A helical minibinder against a wheat Vps53 domain

The target was a Vps53 N-terminal domain-containing protein from durum wheat, possibly represented by a single domain: MYKIREIKTKAEQSETMVQEICRDIKKLDCAKRHITTTITALHRLTMLVSAVEQLQVMASKRQYKEAAAQLEAVNQLCSHFEAYRDVPKISELREKLKNIKKILKSHVYSDFTRYTTNELCFVLGSNTIWSSKPVRYCK

The starting binder had 64 residues: GVAFFKKFLAIFFGNDDPDKIALLVASEYFDADDVKDALERVLRRLERAERTAIRRARRRRRRR

This is the structural model for those sequences.
């Protein structure tokens, strides 16, 4: 009788310890999932910062074909942060992107206008079209 | 320091939005790459702890 009670008590203690271990495994798994998604989000932020910086350089160098391709990548990265627009760094990056798009638009228009004017100046004002080394300046 | 990092890690065991808090920390206090590297190290430690806990549960069940 007393040996049966001791075995029952030991079994109950063992079951309690197993339940505690299982609870700890569930907590660890939850933390692992959270950390994994957070690592991905931070990696995407790093990629977004770099992509925006590259886009700024492309805009300053008037590399419009490359900038158009980079904009697609930037838009894809930004879509992951839609829920986090109120985070200061995300808001800053979105504003930078807006300004870069504005600069690209302005540069494309300015280059088109300068190129058209330069073509007219070349046609109307040069007697050296047959020259092998023309030097050309447009104001 | 260490105390701040321990408090920061505690959010991953809760139901808060840890992605937003990590993005705020990376925005305000640390380089995002540094936070990512630290979290990768923690993830590896949690994986080891989980494997150990699973072995303990299996051993206790077998002894029953």

The site ran along a helical stretch of the target, roughly from M17 to T46, and included a patch from Y84 to K89. Binder helix 1 placed F12 and F13 against the target between A31 and T38. Helix 2 covered the patch, while the long helix 3 followed a line of greasy target side chains: I21, I25, L28, I35, I39 and L42. All structures here were computed, and every outcome came from prediction rather than measurement.

The first round combined L to A at position 23 with I to M at position 54, and the predicted effect was negative. Binder L23 had rested against target L45, F81 and Y84, and binder I54 against target I25. The variant could not be placed reliably, so its contacts were unknown. Alanine may have been too short to cover the hydrophobic cluster, though the methionine could also have contributed. The starting sequence remained the working design.

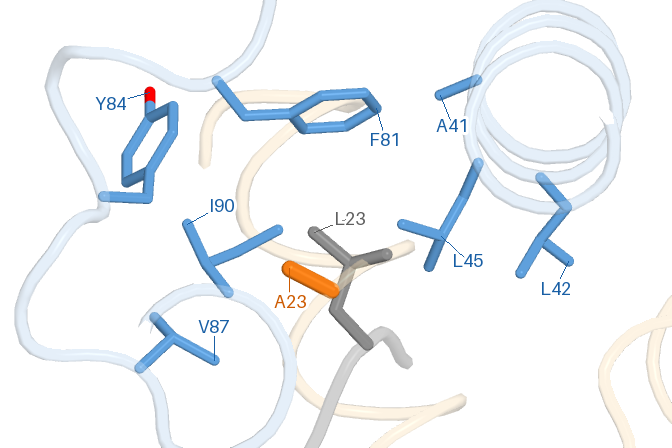
L to A at position 23 near target L45, F81 and Y84, with the old side chain gray, the new one orange and target residues blue. Here and below, any dashes link polar atoms that lie close in one sampled model; the text goes by what most predictions agree on, which may be fewer bonds.

Next, L to Q at position 46 and A to F at position 53 were predicted to be very damaging. Binder L46 had lain on target A31 and K32, and binder A53 on target I25. No dependable model of the complex emerged. Plausibly, glutamine made a nonpolar contact polar, while phenylalanine demanded room where the helices approached closely.

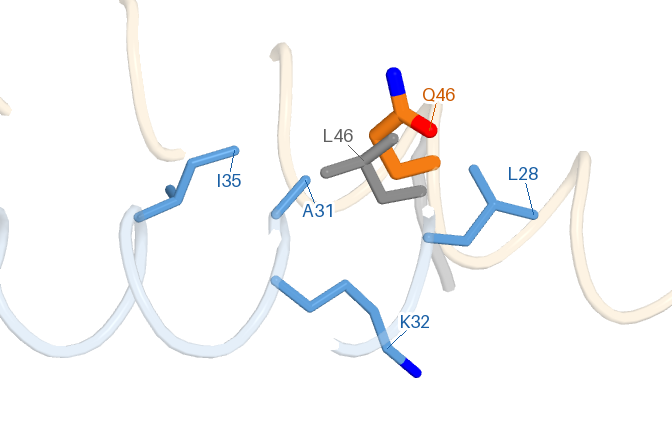
L to Q at position 46, with target L28, A31, K32 and I35.

For E to P at position 47 with E to A at position 50, the predicted effect was strongly negative. Both glutamates had touched target K32, and binder E50 had formed a salt bridge with it. The new arrangement was uncertain, but alanine cannot keep that bridge, and proline tends to break a helix. Either cost might have outweighed any relief of repulsion between binder E50 and target D29.

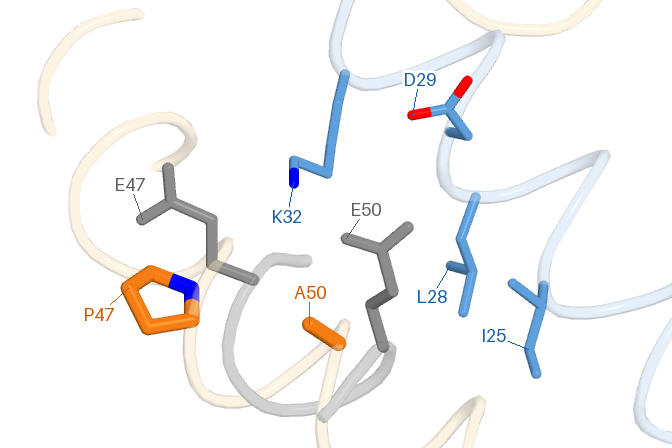
E to P at position 47 and E to A at position 50, overlaid on the earlier pose beside target L28, D29 and K32.

The fourth round, F to Y at position 12 and L to N at position 39, was predicted to be harmful. Binder F12 had nestled against target H34, I35 and T38, and binder L39 against target T38 and I39. Both replacements brought polar groups to largely nonpolar contacts, where burial without a hydrogen-bond partner is costly. The modelled complex was too uncertain to confirm this reading.

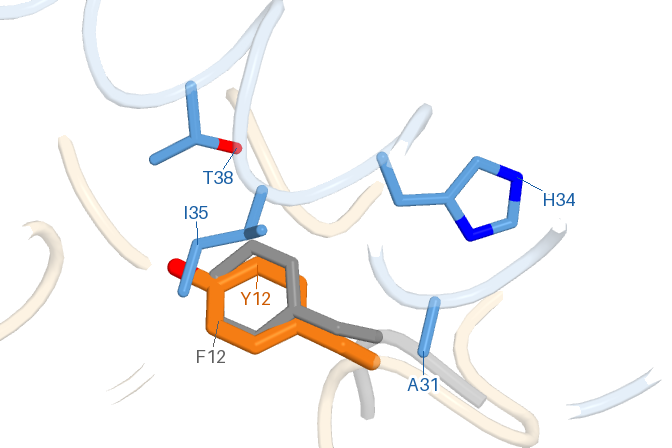
F to Y at position 12, facing target H34, I35 and T38.

Pairing F to M at position 12 with E to Q at position 40 was predicted to be damaging, and left the binder's placement unresolved. Methionine kept position 12 hydrophobic but gave up the flat ring that had met target H34 and I35, so shape may have mattered. Its effect could not be separated from the loss of charge at binder E40, a neighbour of target I39.

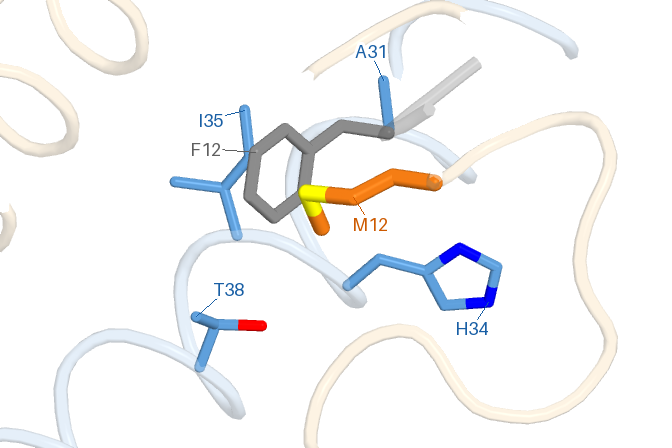
F to M at position 12, beside target H34, I35 and T38.

The sixth round made E to D at position 28 and K to Y at position 36, with a negative predicted effect. Binder E28 had only grazed target P88, whereas binder K36 had stretched across target I39, L42 and H43. A rigid ring might have fitted there less easily than flexible lysine, although no trustworthy structure showed this.

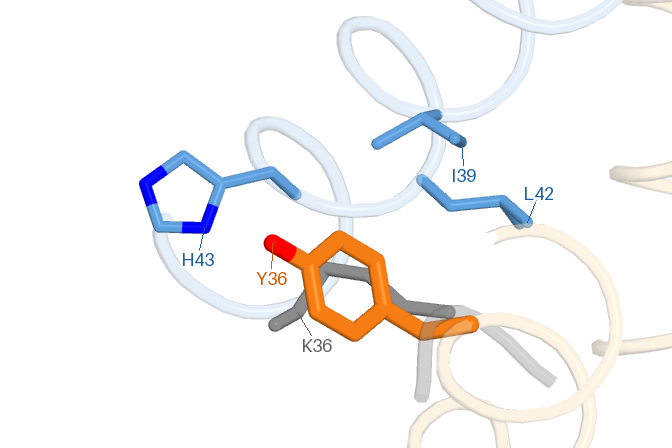
K to Y at position 36, with target I39, L42 and H43.

Together, A to W at position 26 and E to L at position 47 were predicted to be harmful. Binder A26 had been just within reach of target L42, and binder E47 had leaned on target K32. The variant's contacts could not be established. Tryptophan may have overfilled its space, and leucine removed a negative charge from beside a target lysine.

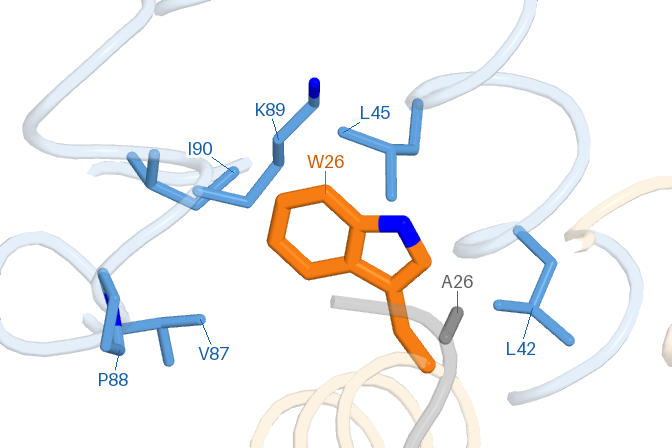
A to W at position 26, overlaid on the earlier pose near target L42, L45 and V87.

With L to M at position 43 and L to W at position 46, the predicted effect was negative. Between them, these binder leucines had covered target A31, K32 and I35. Both replacements were hydrophobic, which suggested that greasiness alone was insufficient here, but the binder's position was too doubtful to locate any clash.

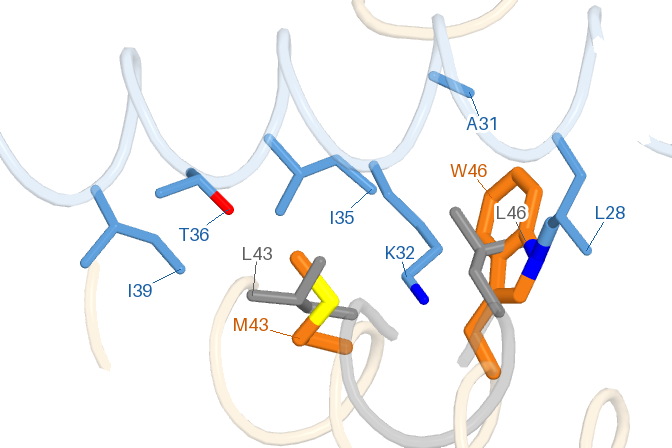
L to M at position 43 and L to W at position 46, opposite target A31, K32 and I35.

The ninth round, D to T at position 19 and L to R at position 24, was predicted to be highly advantageous. Binder D19 had hydrogen-bonded to the side chain and backbone of target T38; threonine gave up those bonds but stayed against target Y84. Binder L24 had rested on target V87, while arginine only brushed V87 and P88. Elsewhere, binder L23 gained contact with target A41, and binder E50 lost its packing against target K32.

These contacts did not readily explain so large a gain. Perhaps the aspartate had been costly to strip of water, or a more positive helix 2 suited the acidic target D86. Both replacements entered the working design.

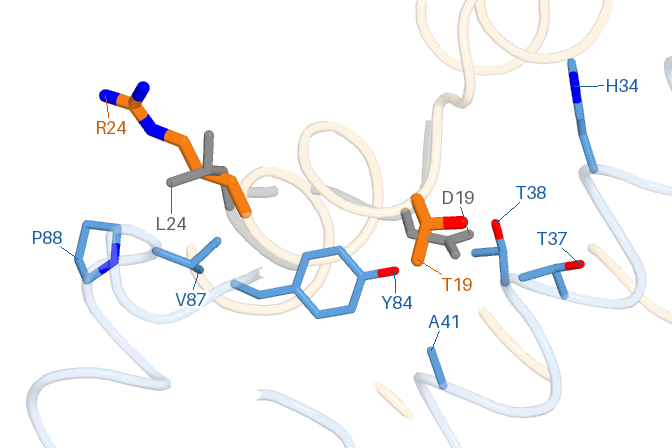
D to T at position 19 and L to R at position 24, with target T38, Y84, V87 and P88.

On that background, L to V at position 23 and K to A at position 36 were predicted to be helpful. Valine kept target Y84 but let go of A41 and F81, and alanine kept target L42 but released I39 and H43. Meanwhile binder T19 met target T37, binder A26 settled on target L42, and binder K20 hydrogen-bonded to the backbone of target A83. The smaller side chains may have let helix 2 seat itself better. Both were carried forward.

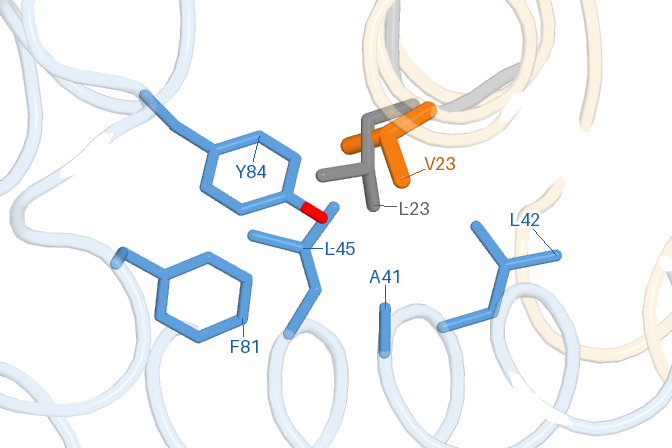
L to V at position 23, among target A41, L45, F81 and Y84.

The loop replacements G to Y at position 14 and D to H at position 17 were predicted to be harmless, without offering a gain. Both original residues had skimmed target H34. Tyrosine made only glancing contact with target K27, and histidine found no lasting partner, as might be expected at the rim of an interface. Neither was kept.

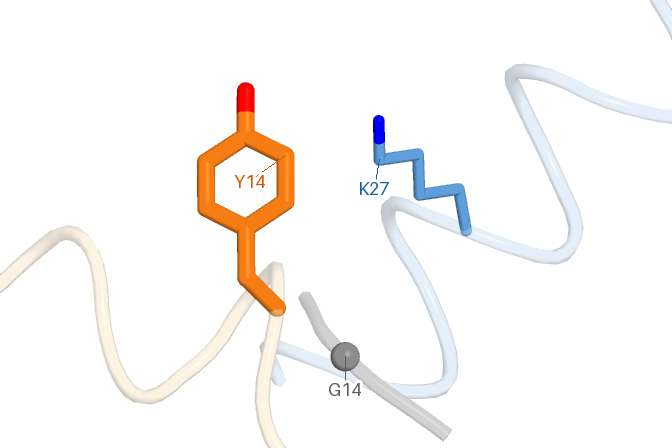
G to Y at position 14, near target K27.

The twelfth round brought F to L at position 12 and D to G at position 16, and the predicted effect was strongly negative. Leucine still touched target H34 and I35, with a backbone hydrogen bond to H34, but no longer reached T38. Glycine lost the aspartate's faint contact with target H34. Binder T19 moved from target T37 to T38, binder K20 lost its bond to target A83, and binder V23 left target Y84. The ring may have helped hold helix 2 in register, though a more flexible loop could also have disturbed it.

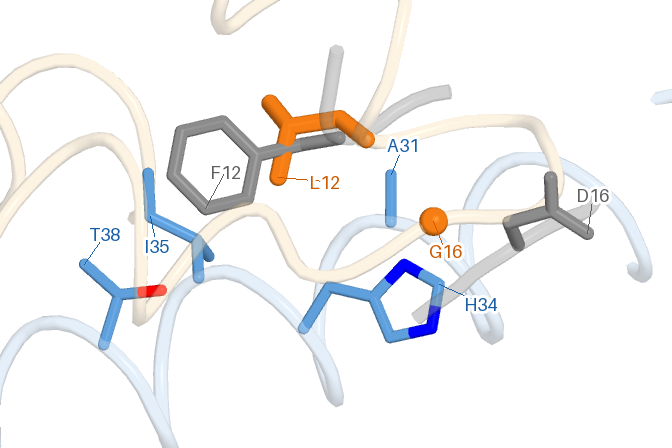
F to L at position 12 and D to G at position 16, with target H34, I35 and T38.

A single replacement, A to I at position 32, was predicted to be advantageous. Alanine had scarcely reached target L42 and T46, whereas isoleucine packed against target L42 and L45. Covering those leucines with a branched hydrocarbon probably outweighed the packing lost between binder D33 and target T46. Here the gain belonged to one replacement, which joined the working design.

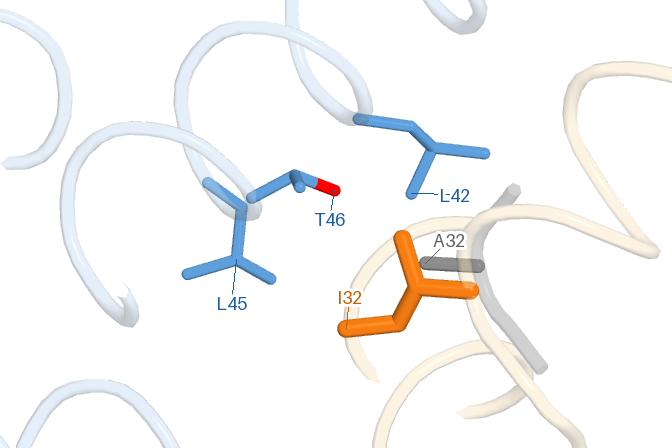
A to I at position 32, beside target L42, L45 and T46.

In the next round, A to S at position 57 was predicted to be tolerated, with little change either way. Alanine had sat on target I21, and serine lightly touched target I21 and C22. This end of helix 3 apparently accepted a small polar group. The working design kept alanine.

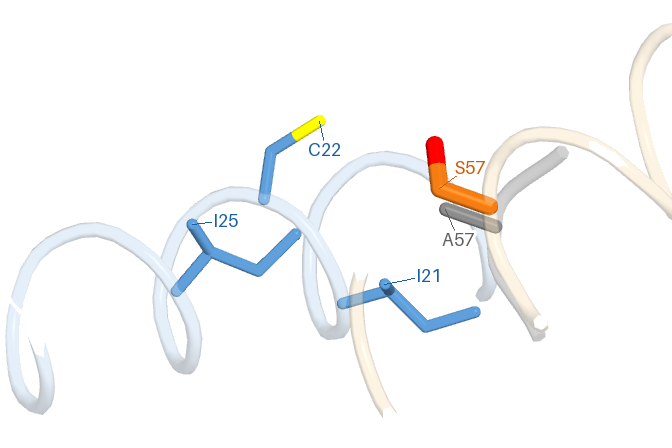
A to S at position 57, with target I21, C22 and I25.

The predicted effect of A to I at position 26 was neutral. Either side chain contacted target L42, but with isoleucine, binder E28, V35 and L39 lost their respective contacts with target P88, L42 and T38. Any benefit of the added bulk may have been cancelled by these losses, and the replacement was not retained.

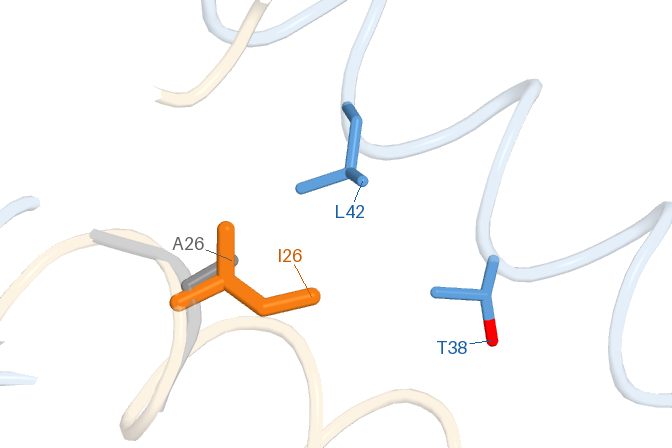
A to I at position 26, near target T38 and L42.

Combining S to D at position 27 with A to R at position 53 was predicted to be severely harmful. Aspartate preserved the serine's contact with target K89, bonded to its backbone and also reached target P88. Arginine exchanged alanine's close fit on target I25 for marginal contacts with target I21, D24, I25 and L28. The binder shifted, bringing its D17 to target Y84 and its P18 to target T37. Binder T19 left target T37, and binder K20 lost both its bond to target A83 and its salt bridge to target D86. Crowding at position 53 would also fit the earlier phenylalanine result, although neither large residue was tested alone.

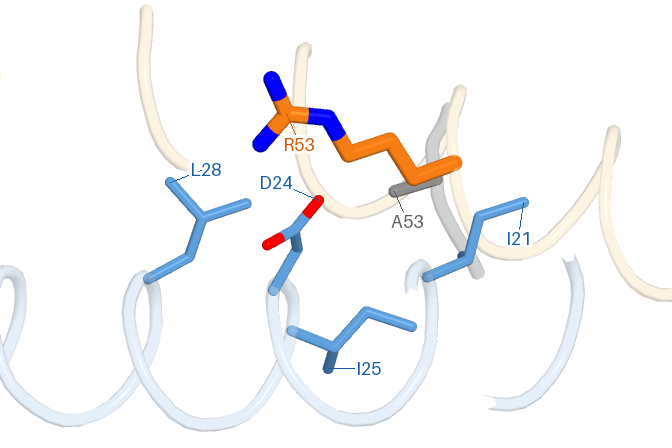
A to R at position 53, opposite target I21, D24, I25 and L28.

The seventeenth round, F to L at position 13 and V to L at position 23, was predicted to be very damaging. Binder L13 touched target A31 as phenylalanine had, and binder L23 extended beyond target Y84 to A41, L45 and F81. Yet binder T19 moved from target T37 to T38 and Y84, binder K20 lost its bond to target A83, and binder A26 left target L42. This undid the seating gained when valine arrived, suggesting that leucine propped helix 2 out of place despite its wider contacts. Losing the ring at position 13 may also have mattered.

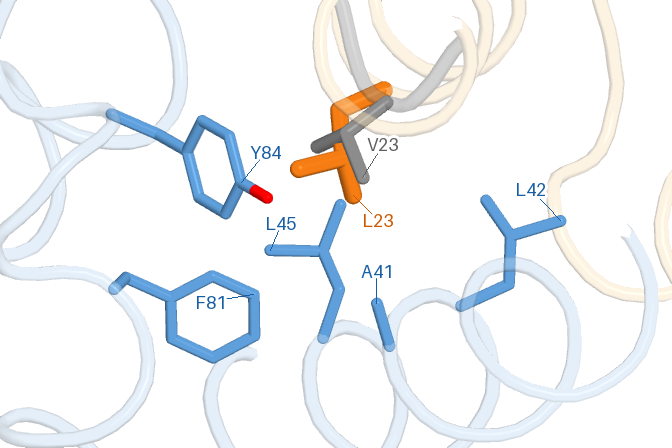
V to L at position 23, with target A41, L45, F81 and Y84.

The best design overall was the working design from the thirteenth round: GVAFFKKFLAIFFGNDDPTKIAVRVASEYFDIDDVADALERVLRRLERAERTAIRRARRRRRRR

It carried D to T at position 19, L to V at position 23, L to R at position 24, A to I at position 32 and K to A at position 36. Their combined predicted effect was strongly positive, and the interface was modelled with confidence. In that model, binder R24 lay on target V87 and joined binder K20 in pairing with target D86.

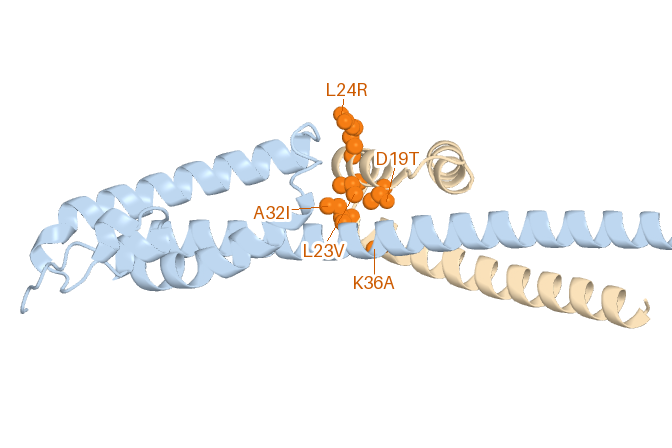
The whole final complex, with the target pale blue, the binder pale orange and side chains that differ from the start as orange spheres.

For this target, the predictions favored a nonpolar binder face with carefully matched side-chain sizes. Phenylalanines at 12 and 13 and leucines at 39, 43 and 46 covered the middle of the target helix, with alanine at 53 against target I25 and glutamate at 50 paired with target K32. Isoleucine at 32, against target L42 and L45, was the only gain traced to a single replacement. Evidence from paired replacements favored neutral threonine at 19, medium-sized valine at 23, arginine at 24 and alanine at 36, in an arrangement that let lysine at 20 reach target A83 and D86.

With the same caution about pairs, the predictions disfavored proline within helix 3, polar replacements in the nonpolar face, loss of the helix 1 rings, and very large side chains at binder positions 26, 36, 46 and 53. Extra contacts at one position were not predicted to help when helix 2 lost its seating in exchange.